Nanobody mutations at a strand and helix of a Bacteroidota arsenate reductase

The site on this target, an arsenate reductase (glutaredoxin) from Bacteroidota, poses a problem of mixed chemistry. A strand runs beside a helix, and charged lysines and glutamates are interspersed with small nonpolar side chains. A binder has to cover nonpolar surface without stranding a charge or a backbone hydrogen-bonding group away from water.

The target sequence: MAVKLYHNTRCSKSRDVCTILEKKKVKTEVIEYLKTPLTQKELKDLLKMLNMKASELVRKGEPLFKEKYQGKKLTEVQWIKALIENPILIERPIIVKDDKAIIGRPPEKVIEFLKK

The starting nanobody, 125 residues long: EVQLVESGGGLVEAGGSLRLSCVASGLTSSIAVMAWFRQVPGQEREFVSHIRASDDRTYYADSVKGRFTISRDNAKNAMYLQMNELKPDDTAVYYCAASFLYYRDATSPSLFKFWGQGTQVTVSS

A model of the two together, with the target as the first chain:
Amino acid sequence: MAVKLYHNTRCSKSRDVCTILEKKKVKTEVIEYLKTPLTQKELKDLLKMLNMKASELVRKGEPLFKEKYQGKKLTEVQWIKALIENPILIERPIIVKDDKAIIGRPPEKVIEFLKK
Amino acid sequence: EVQLVESGGGLVEAGGSLRLSCVASGLTSSIAVMAWFRQVPGQEREFVSHIRASDDRTYYADSVKGRFTISRDNAKNAMYLQMNELKPDDTAVYYCAASFLYYRDATSPSLFKFWGQGTQVTVSS
């Protein structure tokens, strides 16, 4: 029963989730998506499991978003491409279990998610 | 917790073979990855090989690729290292390691929480 953690080591909430998974002794596959980029299929699968549009997964507080995307109307396909090309824009952490996923913000949501 | 016990070390002539075993006990169902490291006195632990528990995908250090084969028997909670074409440079204490977290390309000792006591492998020239 391995869960997947889409992890950014520089993000405190992502580190908090990693700590929760370790303390709960959960078999975990850690995916550092900034080092090993997501494919288009992987991102589409994540969005389906999260029940989210690509636009909703975008970190709008990032300097890159404000520089290149603020005020622009992009299609779903265009947002998916933007997230693939600029993975820093992807909201994190993402936790996947049994074809379901959540965004671990706040990290404590993961505790209830693991019970399902 | 997880306990790991290595066996199978010993003295062997260069060009020979040895098979190391590591038996895990405790929370073995939570293990995401098992690995072999080795250490020469005065040096840091060096990655040798690891195996992902979910599908037995393997990864090898370049220095042992083609000579060493890692494998696992899930029913016995055991991991093995078949070491062929041994060289004097392979002389070291070999450690079994495990973690609940699998990082792709996990080669650093700091990524592993559980460790065995080690088994000595000595390769004479």
């Amino acid at each position: 029963m391995a869960v997947k953690l889409y992890h950014n080591t520089r993000c405190s909430k992502s580190r908090d989730v990693c700590t929760i998974l370790e303390k709960k002794k959960v078999k975990t596959e850690v995916i550092e998506y900034l080092k090993t980029p997501l494919t288009q299929k992987e991102l589409k699968d994540l969005l389906k499991m999260l029940n989210m549009k690509a636009s909703e997964l975008v970190r709008k507080g990032e300097p890159l978003f404000k520089e290149k995307y603020q005020g622009k109307k992009l299609t779903e396909v265009q947002w998916i491409k933007a997230l693939i090309e600029n993975p820093i824009l992807i909201e994190r952490p993402i936790i996947v279990k049994d074809d379901k996923a959540i965004i671990g913000r706040p990290p404590e949501k993961v505790i209830e998610f693991l019970k399902k | 917790e997880v306990q790991l016990v290595e066996s199978g070390g010993g003295l062997v002539e260069a060009g020979g073979s040895l098979r190391l075993s590591c038996v895990a006990s405790g929370l073995t169902s939570s293990i995401a990855v098992m690995a072999w490291f080795r250490q020469v006195p005065g040096q840091e632990r060096e990655f040798v090989s690891h195996i992902r528990a979910s599908d037995d995908r393997t990864y090898y250090a370049d220095s042992v690729k083609g000579r060493f084969t890692i494998s696992r028997d899930n029913a016995k909670n055991a991991m093995y290292l078949q070491m062929n074409e041994l060289k004097p440079d392979d002389t070291a204490v070999y450690y079994c390691a495990a973690s609940f977290l699998y990082y792709r390309d996990a080669t650093s000792p700091s990524l592993f929480k559980f460790w065995g006591q080690g088994t000595q492998v000595t390769v004479s020239s």

Residues are numbered sequentially along each chain, with no antibody numbering scheme. All structures and binding changes here are computed from predicted interfaces, and none is measured. Each design is made from, and compared with, the parent, meaning the best design up to that point.

In the starting model, the nanobody's CDR3 loop lies along the target strand, with Phe100 and Tyr102 making backbone hydrogen bonds to target Thr28 and Val30. CDR1 sits by target Lys25 and Lys27, and Arg52 in CDR2 forms a salt bridge with target Glu29.

Design 1. Leu101Gly removes a CDR3 side chain that rests against target Glu22, on the helix, and Thr28, on the strand. The mutation is expected to reduce affinity sharply, and the parent is kept. The model cannot place this nanobody reliably on the target. Glycine probably costs both nonpolar contact and backbone stiffness, right between the residues that pair with the strand.

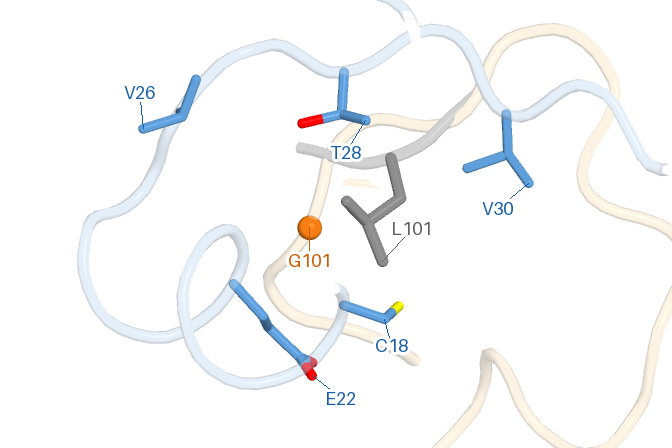
Leu101Gly near target Cys18, Glu22, Thr28 and Val30, with the old side chain in gray, the new one in orange and target residues in blue. Each close-up shows one of several predicted models, with close polar atoms joined by dashes; only those that persist from model to model count as bonds in the text.

Design 2. Ala32Val enlarges a CDR1 residue that only grazes target Lys27 and Thr28. Predicted binding is greatly reduced, so alanine stays. No dependable complex emerges to inspect, but the position may have too little room for a larger side chain.

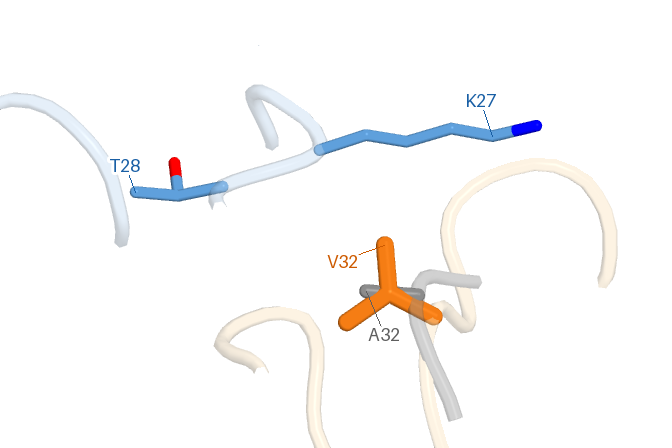
Ala32Val beside target Lys27 and Thr28.

Design 3. Arg104Tyr exchanges a flexible cation for an aromatic ring in CDR3, where the arginine brushes target Val30 and Thr36. The mutation is predicted to be deleterious and is dropped. The binding mode becomes uncertain. The loss of charge or the rigid ring could be responsible, though the arginine's faint contacts offer little evidence.

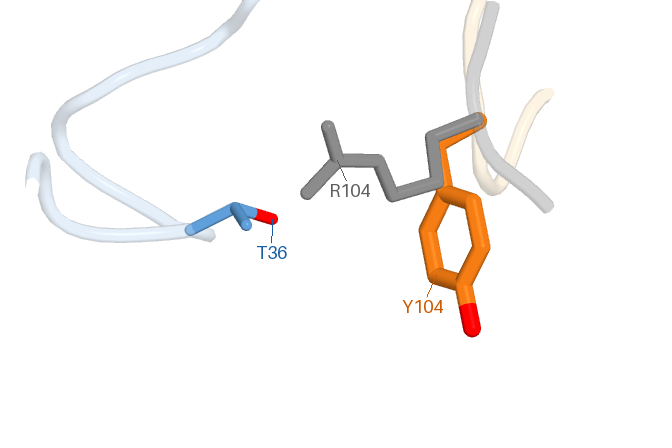
Arg104Tyr near target Thr36.

Design 4. Ile31Gln puts a polar amide in place of a CDR1 hydrocarbon side chain that makes only glancing contact with target Lys27. Predicted binding is much reduced, and the parent stands. The model finds no convincing arrangement of the two proteins. Since isoleucine does so little at the interface, its nonpolar bulk may instead support the nanobody's own loops.

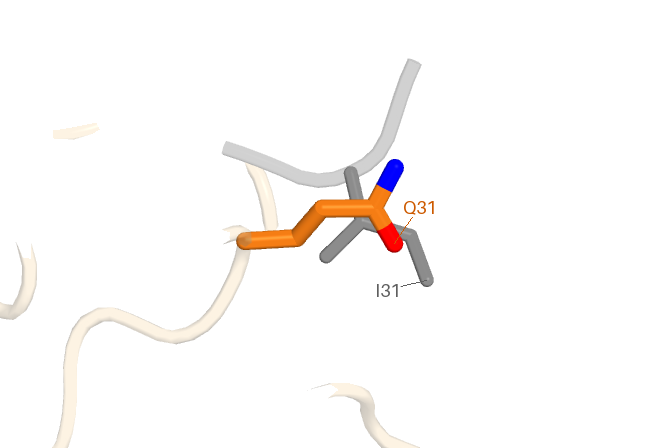
Ile31Gln, with no target residue close enough to be drawn.

Design 5. Ile31Trp replaces the same isoleucine, at the fringe of target Lys27, with a large aromatic residue. It is predicted to be neutral and is not carried forward. Tryptophan likewise just skims Lys27. Elsewhere, the nanobody's Leu101 reaches target Cys18 and its Lys113 meets target Glu22, while its Ser29 loses a backbone hydrogen bond with target Lys27. Taken with the glutamine result, this suggests that nonpolar character matters more than exact size at position 31.

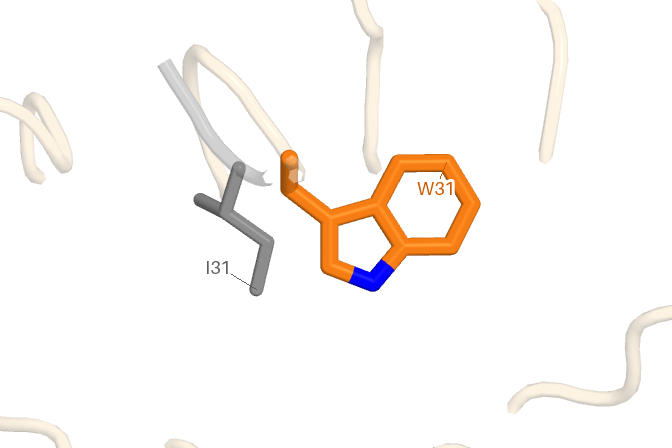
Ile31Trp, with no target residue near enough to appear.

Design 6. Leu101Phe places an aromatic ring where leucine lies against target Glu22 and Thr28. The mutation is expected to enhance affinity, and this design becomes the parent. Phenylalanine keeps those contacts and extends to target Cys18, Leu21 and Val30. The nanobody's Lys113 also gains a salt bridge with target Glu22, although its Tyr102 loses contact with target Glu29. The ring probably fills the nonpolar patch between helix and strand more completely than leucine, which also fits the large predicted loss with glycine.

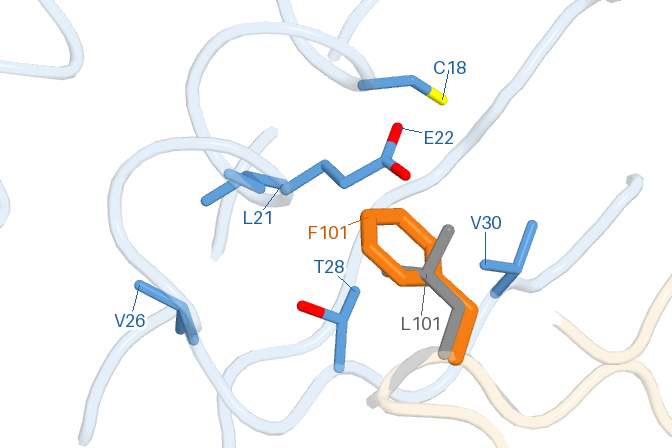
Leu101Phe among target Cys18, Leu21, Glu22, Thr28 and Val30.

Design 7. Asp105Ser removes a negative charge from a CDR3 residue with no persistent contact with the target. The mutation is predicted to be strongly deleterious, so aspartate is retained. The model no longer settles on a binding mode, and target contacts cannot explain why. Aspartate may help hold the loop in shape, as carboxylates often do by accepting nearby hydrogen bonds.

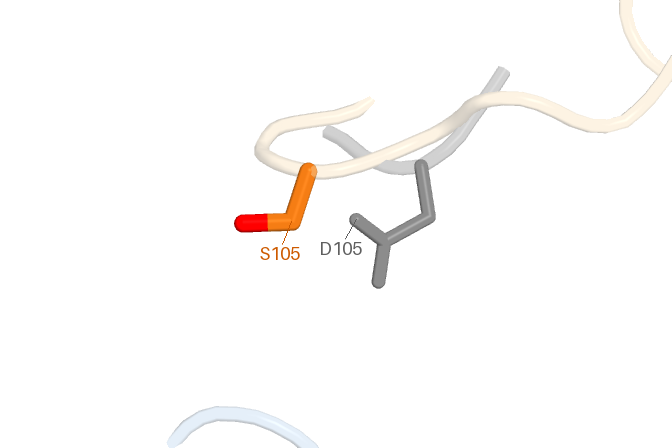
Asp105Ser, with no target residue within drawing range.

Design 8. Arg104Lys keeps the positive charge but swaps the guanidinium group for a smaller amine, at the CDR3 position that lightly touches target Val30 and Thr36. Predicted binding is greatly improved, and Lys104 joins Phe101 in the new parent. Lysine only brushes Thr36 and gains no new partner, so the contacts do not account for the effect. One reading, consistent with the tyrosine result, is that this spot suits a slender cation better than a broad, flat group.

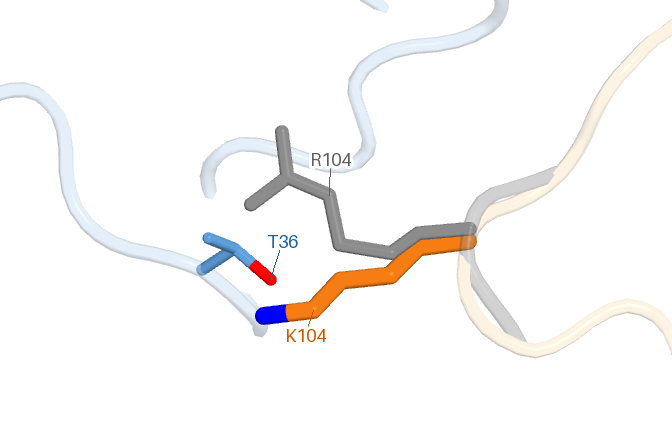
Arg104Lys near target Thr36.

Design 9. Tyr102Leu alters a CDR3 residue whose backbone hydrogen-bonds to target Thr28 and Val30 and which, in the current parent's model, again leans on Glu29. A large reduction in affinity is expected, and the mutation is discarded. No trustworthy complex is predicted. Leucine has the same backbone groups, so the tyrosine side chain probably helps hold them in position against the strand.

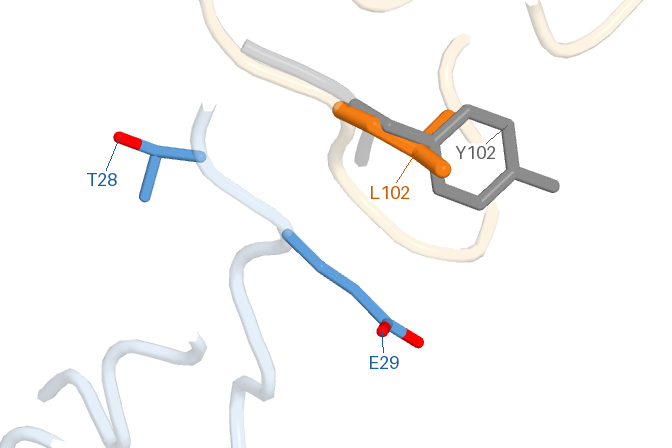
Tyr102Leu beside target Thr28 and Glu29.

Design 10. Arg52Lys and Phe101Leu are made together. Arg52 in CDR2 pairs with target Glu29, while Phe101 in CDR3 covers target Cys18, Leu21, Glu22, Thr28 and Val30. The combination is predicted to be deleterious, and neither mutation is kept. Lys52 preserves the salt bridge, but Leu101 retains only Thr28. The lost packing is a plausible cause, given design 6, although Arg52Lys is never tested alone and may contribute.

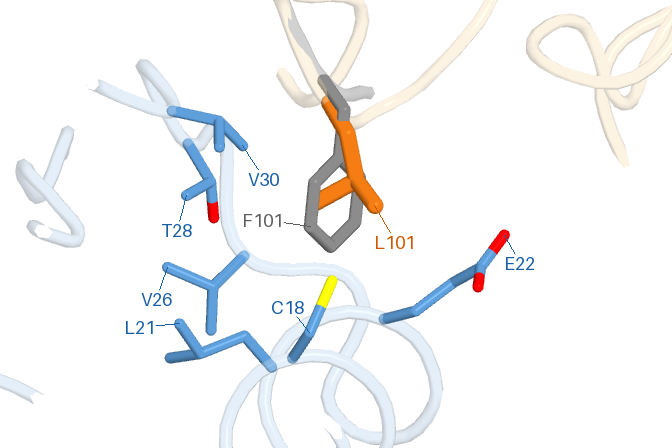
Phe101Leu near target Cys18, Leu21, Glu22, Thr28 and Val30.

Design 11. Tyr103Phe deletes the hydroxyl from a CDR3 ring that sits against target Val30 and Glu32. Predicted binding is sharply reduced, and the parent is unchanged. Phenylalanine keeps Val30 but loses Glu32, and the nanobody shifts. Its Tyr102, Asp105 and Ala106 gain contacts with target Lys27, Thr36 and Glu32, respectively. However, its Leu27 and Ser30 let go of target Lys25, and the salt bridge from Arg52 to target Glu29 breaks. The hydroxyl may suit the polar surroundings of Glu32 and so help orient the whole binder.

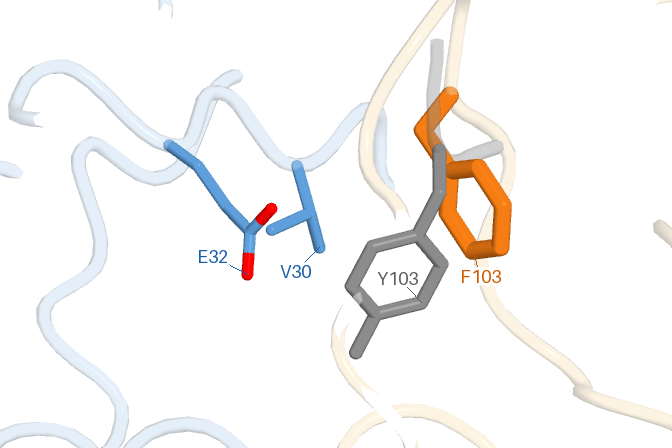
Tyr103Phe beside target Val30 and Glu32.

Design 12. Ala32Gly in CDR1 is combined with Phe100Leu in CDR3. Ala32 grazes target Lys27 and Thr28, while Phe100 lies against target Lys25 and pairs its backbone with Thr28. The pair is expected to reduce affinity greatly and is set aside. The model gives no reliable placement. Glycine could loosen CDR1, and leucine lacks a flat face to lay along the lysine chain, but the two effects cannot be separated.

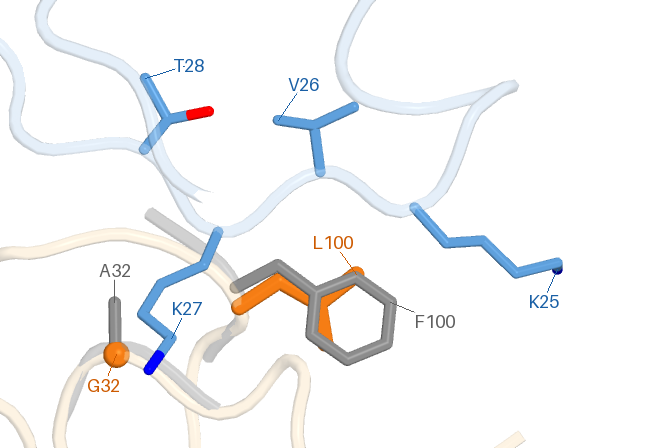
Phe100Leu and Ala32Gly, with the variant laid onto the parent's pose, near target Lys25, Val26, Lys27 and Thr28.

Design 13. Ala32Leu puts a longer nonpolar side chain at the CDR1 position that skims target Lys27 and Thr28. The mutation is predicted to be highly deleterious, and alanine again stays. Leucine does make contact with target Ala2, Thr28 and Glu29, which shows that added contact need not mean a better design. As with valine, the extra bulk may crowd the nanobody's loops or their approach to the strand.

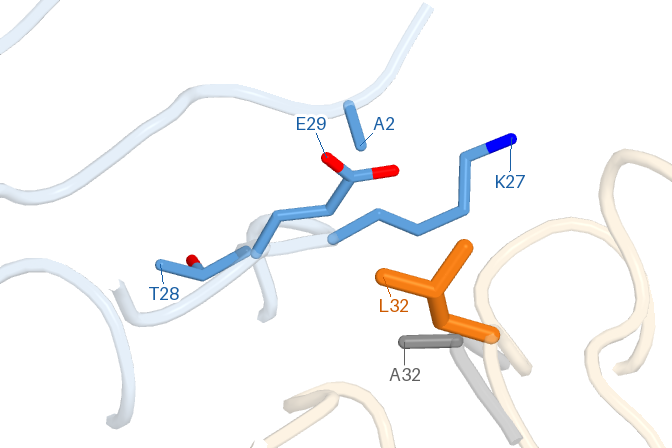
Ala32Leu near target Ala2, Lys27, Thr28 and Glu29.

Design 14. Tyr102Trp enlarges the CDR3 ring that rests on target Glu29, at the residue whose backbone pairs with Thr28 and Val30. Predicted binding is greatly reduced, so the parent carries on. The model again cannot dock the nanobody with any certainty. Because leucine also fares badly, this position seems to need tyrosine's particular shape or its hydroxyl, beyond being hydrophobic or aromatic.

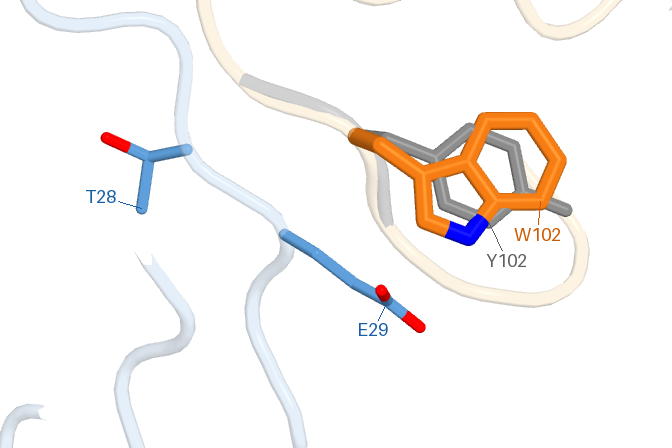
Tyr102Trp beside target Thr28 and Glu29.

Design 15. Ser54Phe in CDR2 is combined with Phe100Tyr in CDR3. Ser54 has no lasting target contact, while Phe100 lies against target Lys25 and shares a backbone hydrogen bond with Thr28. The pair is predicted to be beneficial, and both mutations are carried forward. Tyr100 keeps the phenylalanine's contacts, and Phe54 settles over target Lys27, Thr28 and Glu29. The new ring may cover the hydrocarbon portions of those side chains, but neither mutation can be credited alone.

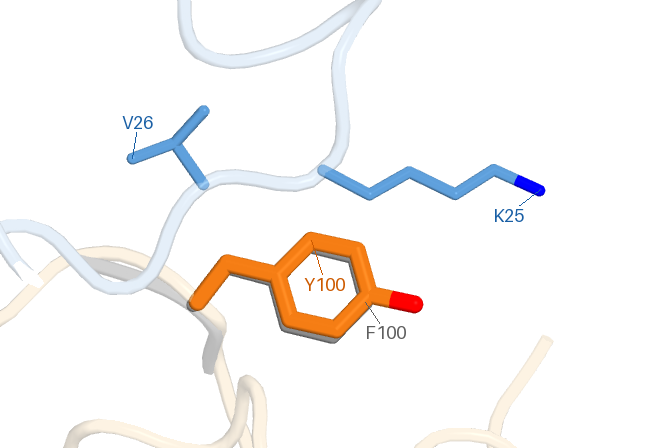
Phe100Tyr beside target Lys25 and Val26.

The best design overall is design 15, which carries Ser54Phe, Phe100Tyr, Leu101Phe and Arg104Lys. Its interface is modelled with confidence, and its predicted binding is greatly improved over the starting nanobody.

Its sequence: EVQLVESGGGLVEAGGSLRLSCVASGLTSSIAVMAWFRQVPGQEREFVSHIRAFDDRTYYADSVKGRFTISRDNAKNAMYLQMNELKPDDTAVYYCAASYFYYKDATSPSLFKFWGQGTQVTVSS

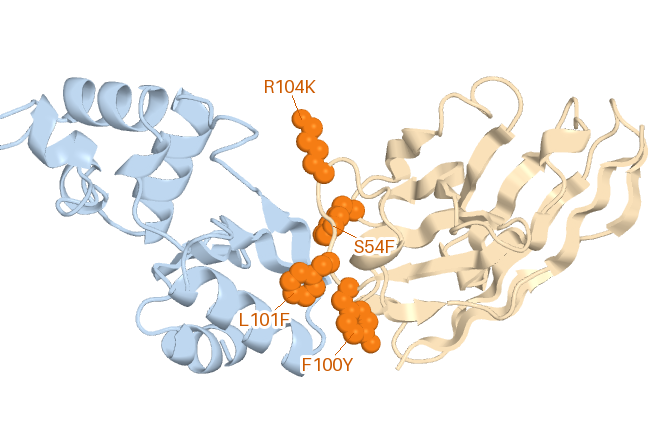
The whole final complex, with the target in pale blue, the nanobody in pale orange and the side chains that differ from the start as orange spheres.

The predictions favor a binder whose CDR3 pairs its backbone with target Thr28 and Val30, using a run of aromatic residues. Binder position 100 carries a ring against target Lys25, position 101 favors phenylalanine in the patch between helix and strand, and positions 102 and 103 favor tyrosine over the substitutes tried. Around this core, the binder's Leu27 and Ser30 hold target Lys25, and its Arg52 pairs with target Glu29. Phe54 adds cover over the strand, though its predicted benefit is seen only together with Tyr100.

Binder residues with little or no target contact matter too: the predictions favor a nonpolar residue at 31, alanine at 32, lysine at 104 and aspartate at 105. They argue against shrinking residue 101, enlarging residue 32, removing the hydroxyl of Tyr103, or assuming that a residue is free to change because it makes little contact with the target.